User: A tryptophan on one of the target's helices sits amid aliphatic and charged side chains. The target is a STAS/SEC14 domain-containing protein from a Gemmatimonadota bacterium, and the binder is a nanobody.

Target sequence: MPFVTIYRPDGVFLGTGSGVITAEQWIEEAKKLYADPRFVEPTRVLWDLRDATFEWPGTSLDAEVEFVRPERTQGRGRVATVVSTDLAFGVGRMFALKASQLEFEARVFREWAPAVEWIEEEF

Starting nanobody: QVQLQESGGGLVQAGGSLRLSCAASGGTFSRYDMGWFRQAPGKEREFVAASIAYDGSIYYADSVRGRFTISRDNAKNTVYLEMNSLKPEDTAVYYCAAILYPSRYYANPRDWKFWGQGTQVTVSS

A model of the two together, with the target as the first chain:
Amino acid sequence: MPFVTIYRPDGVFLGTGSGVITAEQWIEEAKKLYADPRFVEPTRVLWDLRDATFEWPGTSLDAEVEFVRPERTQGRGRVATVVSTDLAFGVGRMFALKASQLEFEARVFREWAPAVEWIEEEF
Amino acid sequence: QVQLQESGGGLVQAGGSLRLSCAASGGTFSRYDMGWFRQAPGKEREFVAASIAYDGSIYYADSVRGRFTISRDNAKNTVYLEMNSLKPEDTAVYYCAAILYPSRYYANPRDWKFWGQGTQVTVSS
């Protein structure tokens, strides 16, 4: 399993990913997250993907955006993703743009502390 | 946000012991992961120890394992570093650090958000 996730008592899902991650693996992990009964508005998700590489064709972003539609996210949410490669950063930026059309906040970062700072901001 | 202040530094002979304290104000102390780092002149800031809030995990750099002990007292909003069997190589400014959500890379100073101003520890031979 390339993913490890922890639900913290303060309402943040904290995850790490490593190795080669496919679009199918990412979507399946997201489905598990959104099905978790502790995942309630306002949701906060923080991913450390700096040790991951993505085997992800660019056209898979529409499939990912579909499962974060408002009826799936149960309201307001934030997802911060920390990555180390330019490819992953560009993919994350494209996802954030598509997600913004669905009132879902997503941001990609290259450093951990700024991502934590954003996740902690008041809605 | 949280503000951190270290204390307890000083001059000590090799083989001696010293206890550092880091008092936190602002924020909810029990939620913060706490760490100690140190910086010798001309060197980069290096990891010493960490105490993880959510599961109580404790981590040490190999160079201090068995000699240093990190602990926390949530009632006093304070984290401690008990340093025993001190060596001249332990001479450094010691910094307390905090963040709400730890990365898996606790030894990377760039993954910590809040920092104290530091306290000098000098170990003489």

How do they meet?

Model: Structures and effects here are all computed, with a model's rating of the interface standing in for measurement. Numbering is sequential along each chain, not by an antibody scheme. The nanobody's CDR3 lies against that tryptophan, target W112, and the neighbouring helix and strands, while CDR1 and CDR2 reach target D10 and I6. Each round changes the template, the best design so far.

User: What does Y54F do in CDR2?

Model: It is predicted to be tolerated, but the template stays. Y54 rests against target I6, and phenylalanine keeps the ring without the hydroxyl. The variant's pose is too uncertain to say more.

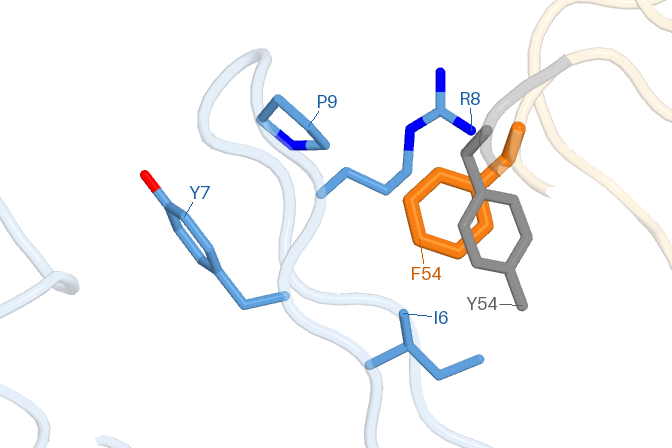
Y54F near target I6, R8 and P9, with the old side chain gray, the new one orange and target residues blue. The close-ups each come from a single predicted structure, whose polar contacts are dashed; the discussion ignores those that don't recur across predictions.

User: And R31Y in CDR1?

Model: This is a poorer predicted binder. R31 forms salt bridges with target D10 and E120, which neutral tyrosine cannot make. That may be the cost in this template, though the variant has no reliable placement.

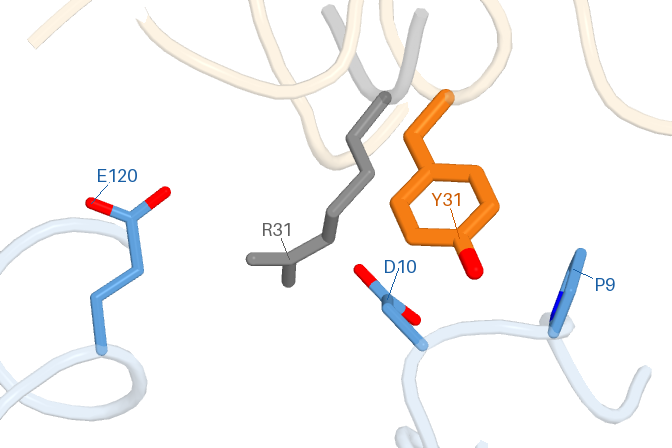
R31Y beside target P9, D10 and E120.

User: What about I99Y/Y101N/D111Y in CDR3?

Model: The set is inferior by the score. I99 leans on target A113 and V116, and binder D111 pairs with target R50. Y101 lies among target R8, V12, L46, V116 and E120, hydrogen-bonding to E120 and, through a backbone contact, W112. Losing that ring or the charge pair could matter, but the new pose is unresolved.

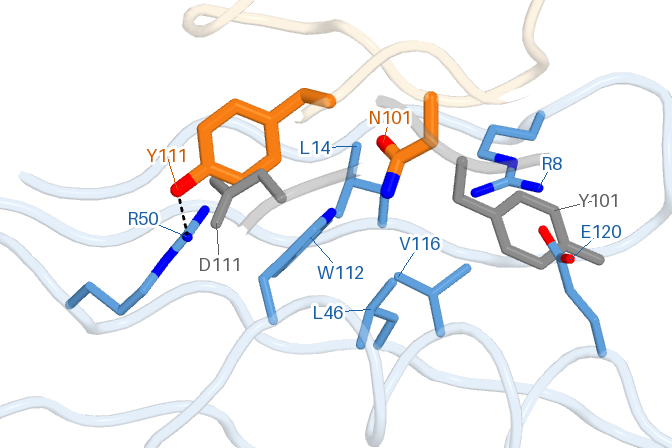
Y101N and D111Y near target L46, R50, W112 and V116.

User: How does Y101R/Y105F fare?

Model: It is predicted to be damaging. Arginine would bring charge into a partly hydrophobic pocket, and F105 lacks the hydroxyl for Y105's hydrogen bond to target D51. With no dependable pose, both explanations are tentative.

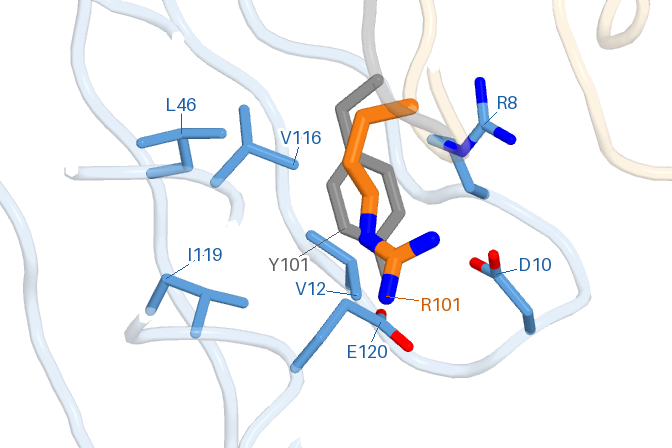
Y101R laid onto the earlier pose, near target R8, V12, L46 and E120.

User: And D33L/L100V/Y101F?

Model: The score finds it inferior. D33 only grazes target R8, while L100 makes a backbone hydrogen bond to R8 and touches target E120. F101 would lose tyrosine's hydrogen bond to E120, but the model cannot settle on a pose, and no replacement can be singled out.

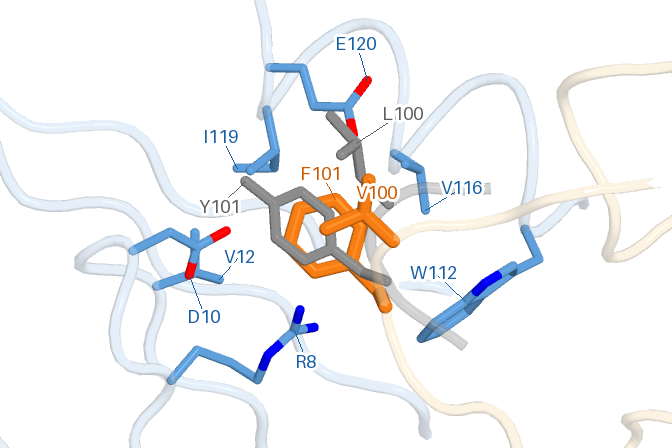
Y101F and L100V near target R8, V116 and E120.

User: What happens with R31E/I99S?

Model: A poorer predicted binder results. Glutamate would face the acidic target D10 and E120, and serine offers little to the nonpolar target A113 and V116. These are inferences from the old contacts, since the new ones are uncertain.

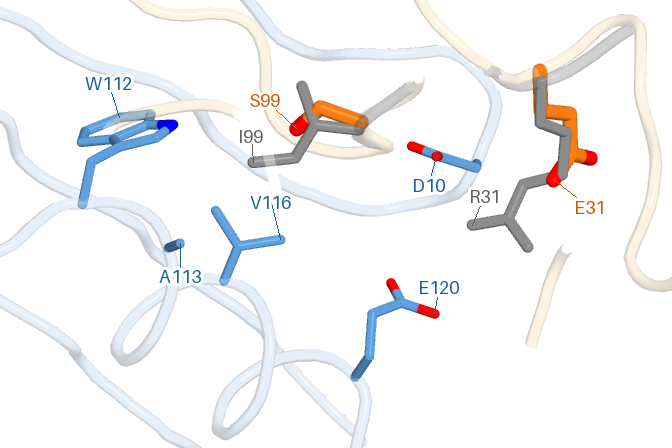
R31E and I99S laid onto the earlier pose, near target D10, A113, V116 and E120.

User: What about Y101R/D111Q?

Model: This pair is predicted to be damaging. It removes the pocket's aromatic ring and the charge that pairs with target R50. Either might be responsible, and the pose is doubtful.

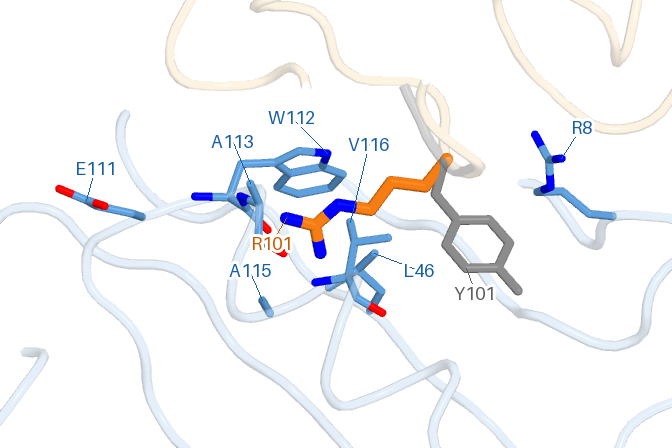
Y101R laid onto the earlier pose, near target R8, L46, W112 and V116.

User: And D33F/Y54A/R110K?

Model: It is inferior by the score. The replacements put bulk near target R8, remove the ring beside target I6 and shorten the partner of target E111. No trustworthy pose emerges to distinguish their effects.

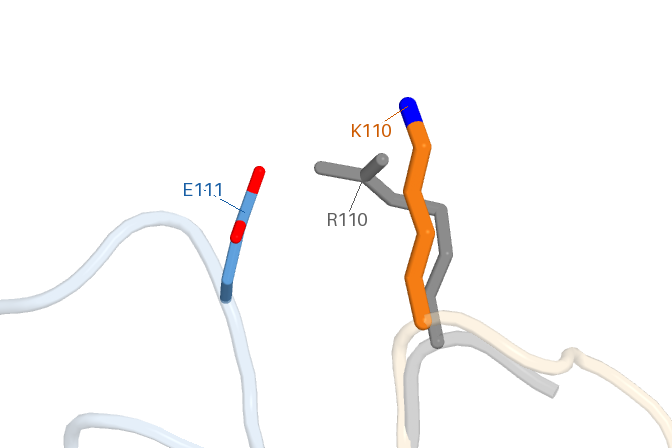
R110K beside target E111.

User: What does L100R/Y101W do?

Model: It is predicted to be advantageous and becomes the template. W101 keeps tyrosine's neighbours and the backbone bond to target W112, adds target L14 and I119, and hydrogen-bonds to target D10 instead of E120. The larger ring plausibly fills the pocket better, although it is not tested alone. R100 makes only glancing contacts, losing L100's backbone bond to target R8. Elsewhere, binder D33 gains a salt bridge to R8, and binder R31 loses its bridges.

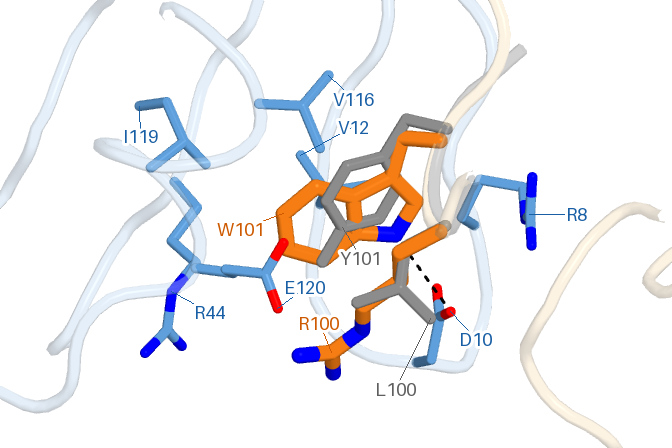
Y101W and L100R near target R8, D10, V12, I119 and E120.

User: Next door, what about P102L?

Model: It is a far better predicted binder and is carried forward. Proline brushes target R8 and W112, and leucine just as lightly brushes target L14 and W112, so contacts do not explain the gain. Releasing proline's backbone constraint may help the loop settle.

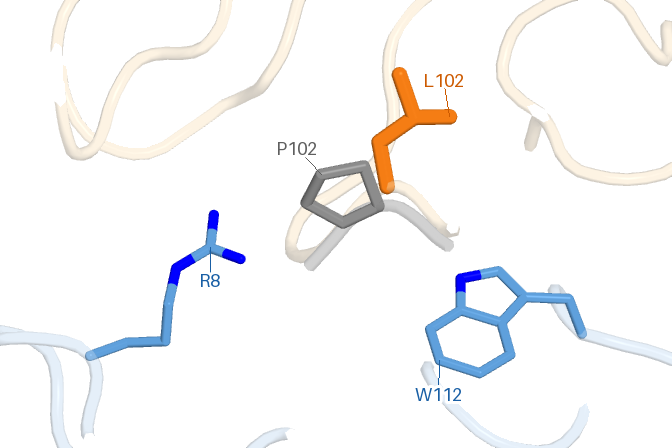
P102L beside target R8 and W112.

User: How does Y54F fare on this template?

Model: The score is essentially unchanged, so Y54 stays. Phenylalanine keeps contact with target R8 and P9 but loses I6, suggesting that neither that contact nor the hydroxyl matters much.

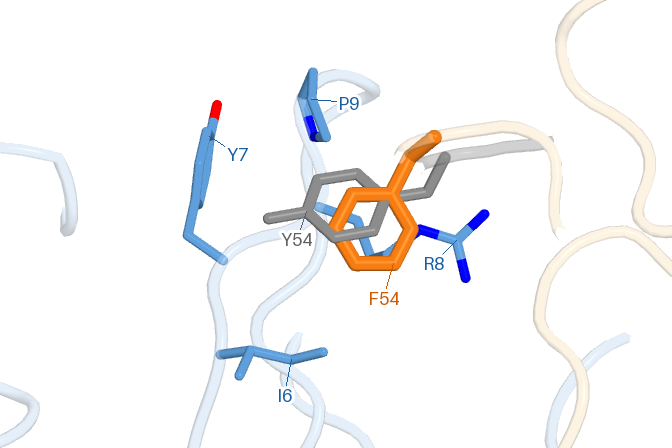
Y54F near target I6, R8 and P9.

User: And S103Q/R110Q?

Model: The pair is predicted to be severely damaging. Q103 still touches target W112 but loses serine's hydrogen bond to target R50. Q110 gives up the salt bridge to target E111 and merely skims target A113. The two effects cannot be separated.

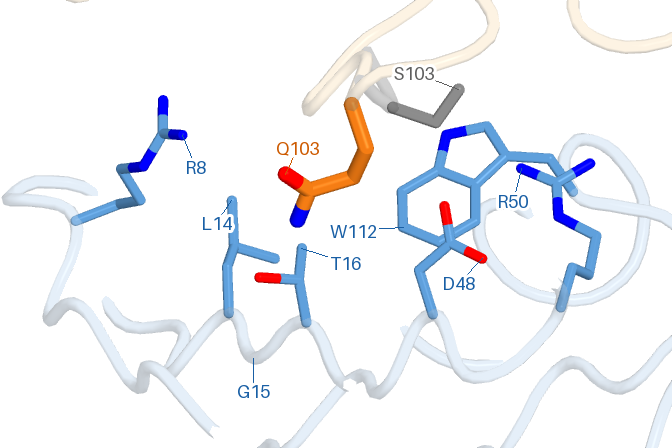
S103Q near target D48, R50 and W112.

User: What about R31Y/Y54N/Y105Q?

Model: This set is superior by the score and becomes the template. Y31, like the arginine before it, hardly reaches target D10, so R31Y now has no salt bridges to sacrifice. N54 retains only target P9. Q105 trades tyrosine's contacts with target R50 and D51 for a hydrogen bond to target D48, which suits an amide.

Meanwhile, the bonds from binder S103 to target R50 and binder R104 to target D51 disappear, and binder D111 comes near the like-charged D48. These mixed changes do not clearly explain the gain.

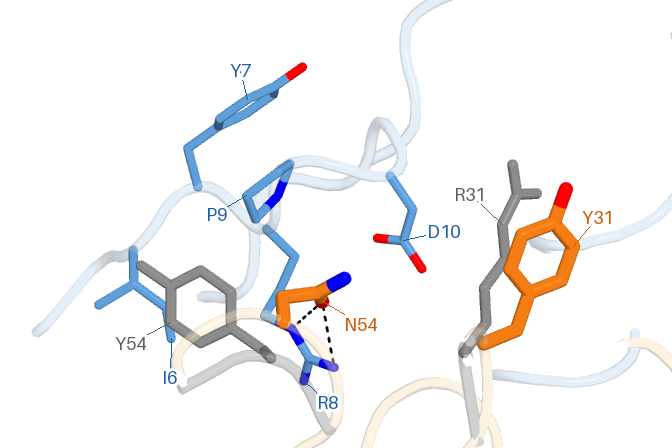
Y54N and R31Y near target I6, R8, P9 and D10.

User: What does W101S do?

Model: It makes a far poorer predicted binder. Serine keeps the backbone bond to target W112 and touches target V116, but loses the rest of the pocket and the bond to target D10. Binder Q105 also lets go of target D48, and new contacts with target R8 and P9 do not compensate. This lone replacement points to the indole as an anchor.

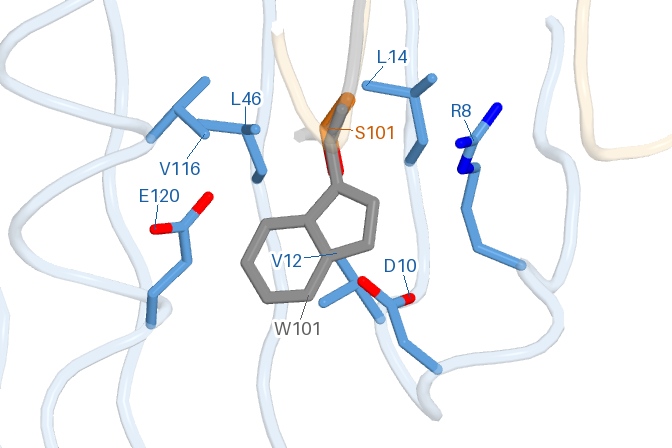
W101S among target R8, D10, V12, L14, L46 and V116.

User: And I99V/R100P?

Model: By the score, it is markedly inferior. Valine offers less surface to target A113 and V116. Proline cannot keep the salt bridge R100 now makes with target D10, and may distort the loop. The pose is too uncertain to confirm either idea.

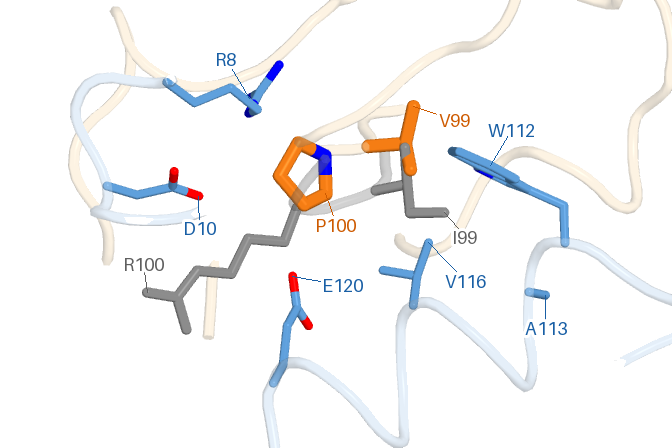
R100P and I99V near target D10, A113 and V116.

User: How about R104P/K113E?

Model: The prediction is that it is heavily damaging. P104 keeps target T16 but loses target V4. Binder K113's salt bridge to target E117 gives way to a glutamate near both E117 and E120, and binder R100 loses target D10. Repulsion is a likely contributor, though proline may also strain the loop.

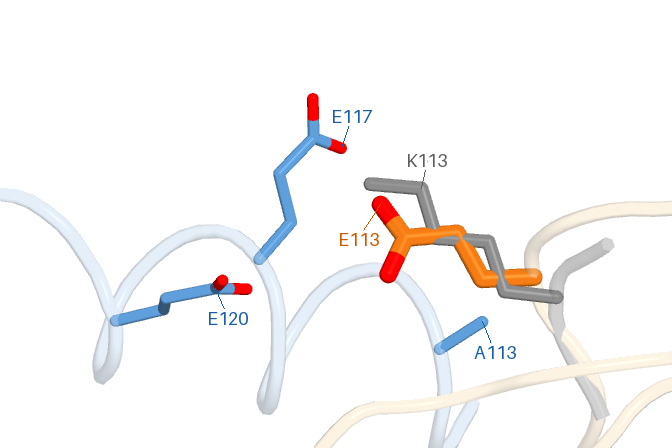
K113E near target A113, E117 and E120.

User: And R110K alone?

Model: It is predicted to be tolerated, and the template keeps R110. Lysine loses the salt bridge to target E111 and only brushes target A113, so that bridge appears dispensable here.

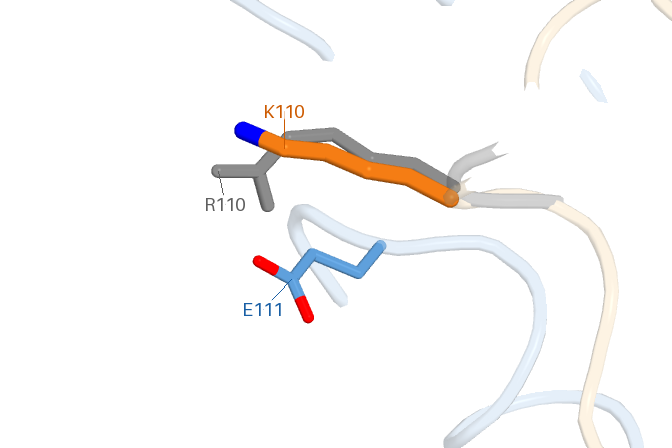
R110K beside target E111.

User: Which design is best overall, and what does this target want?

Model: The best carries R31Y/Y54N/L100R/Y101W/P102L/Y105Q. It is a far better predicted binder than the start, with a confidently modelled interface.

Its sequence: QVQLQESGGGLVQAGGSLRLSCAASGGTFSYYDMGWFRQAPGKEREFVAASIANDGSIYYADSVRGRFTISRDNAKNTVYLEMNSLKPEDTAVYYCAAIRWLSRQYANPRDWKFWGQGTQVTVSS

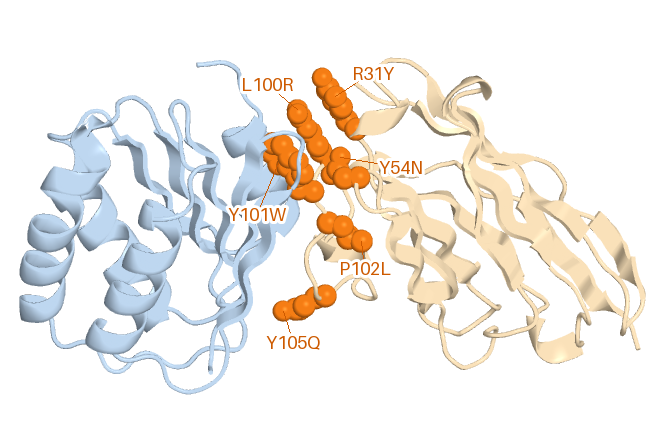
The final complex, with the target pale blue, the binder pale orange and changed side chains as orange spheres.

The predictions favor an interface carried by CDR3. Its centre is tryptophan at binder 101, filling the pocket around target V12, L14, L46, V116 and I119 and hydrogen-bonding to target D10. Beside it, leucine is strongly preferred to proline at 102.

The supporting positions are less certain, because they change only in combinations. The favored design has hydrophobic I99 against target A113 and V116, small S103 against target W112, R104 along target V4 and T16, and polar Q105 at target D48. Complementary charges surround them: binder D33 with target R8, binder R100 with target D10, binder D111 with target R50, and binder K113 with target E117. Binder positions 54 and 110 accept conservative replacements.

The predictions argue most clearly against a small side chain at binder 101. More tentatively, they disfavor proline at 100 or 104 and acidic residues facing the target's E117 and E120.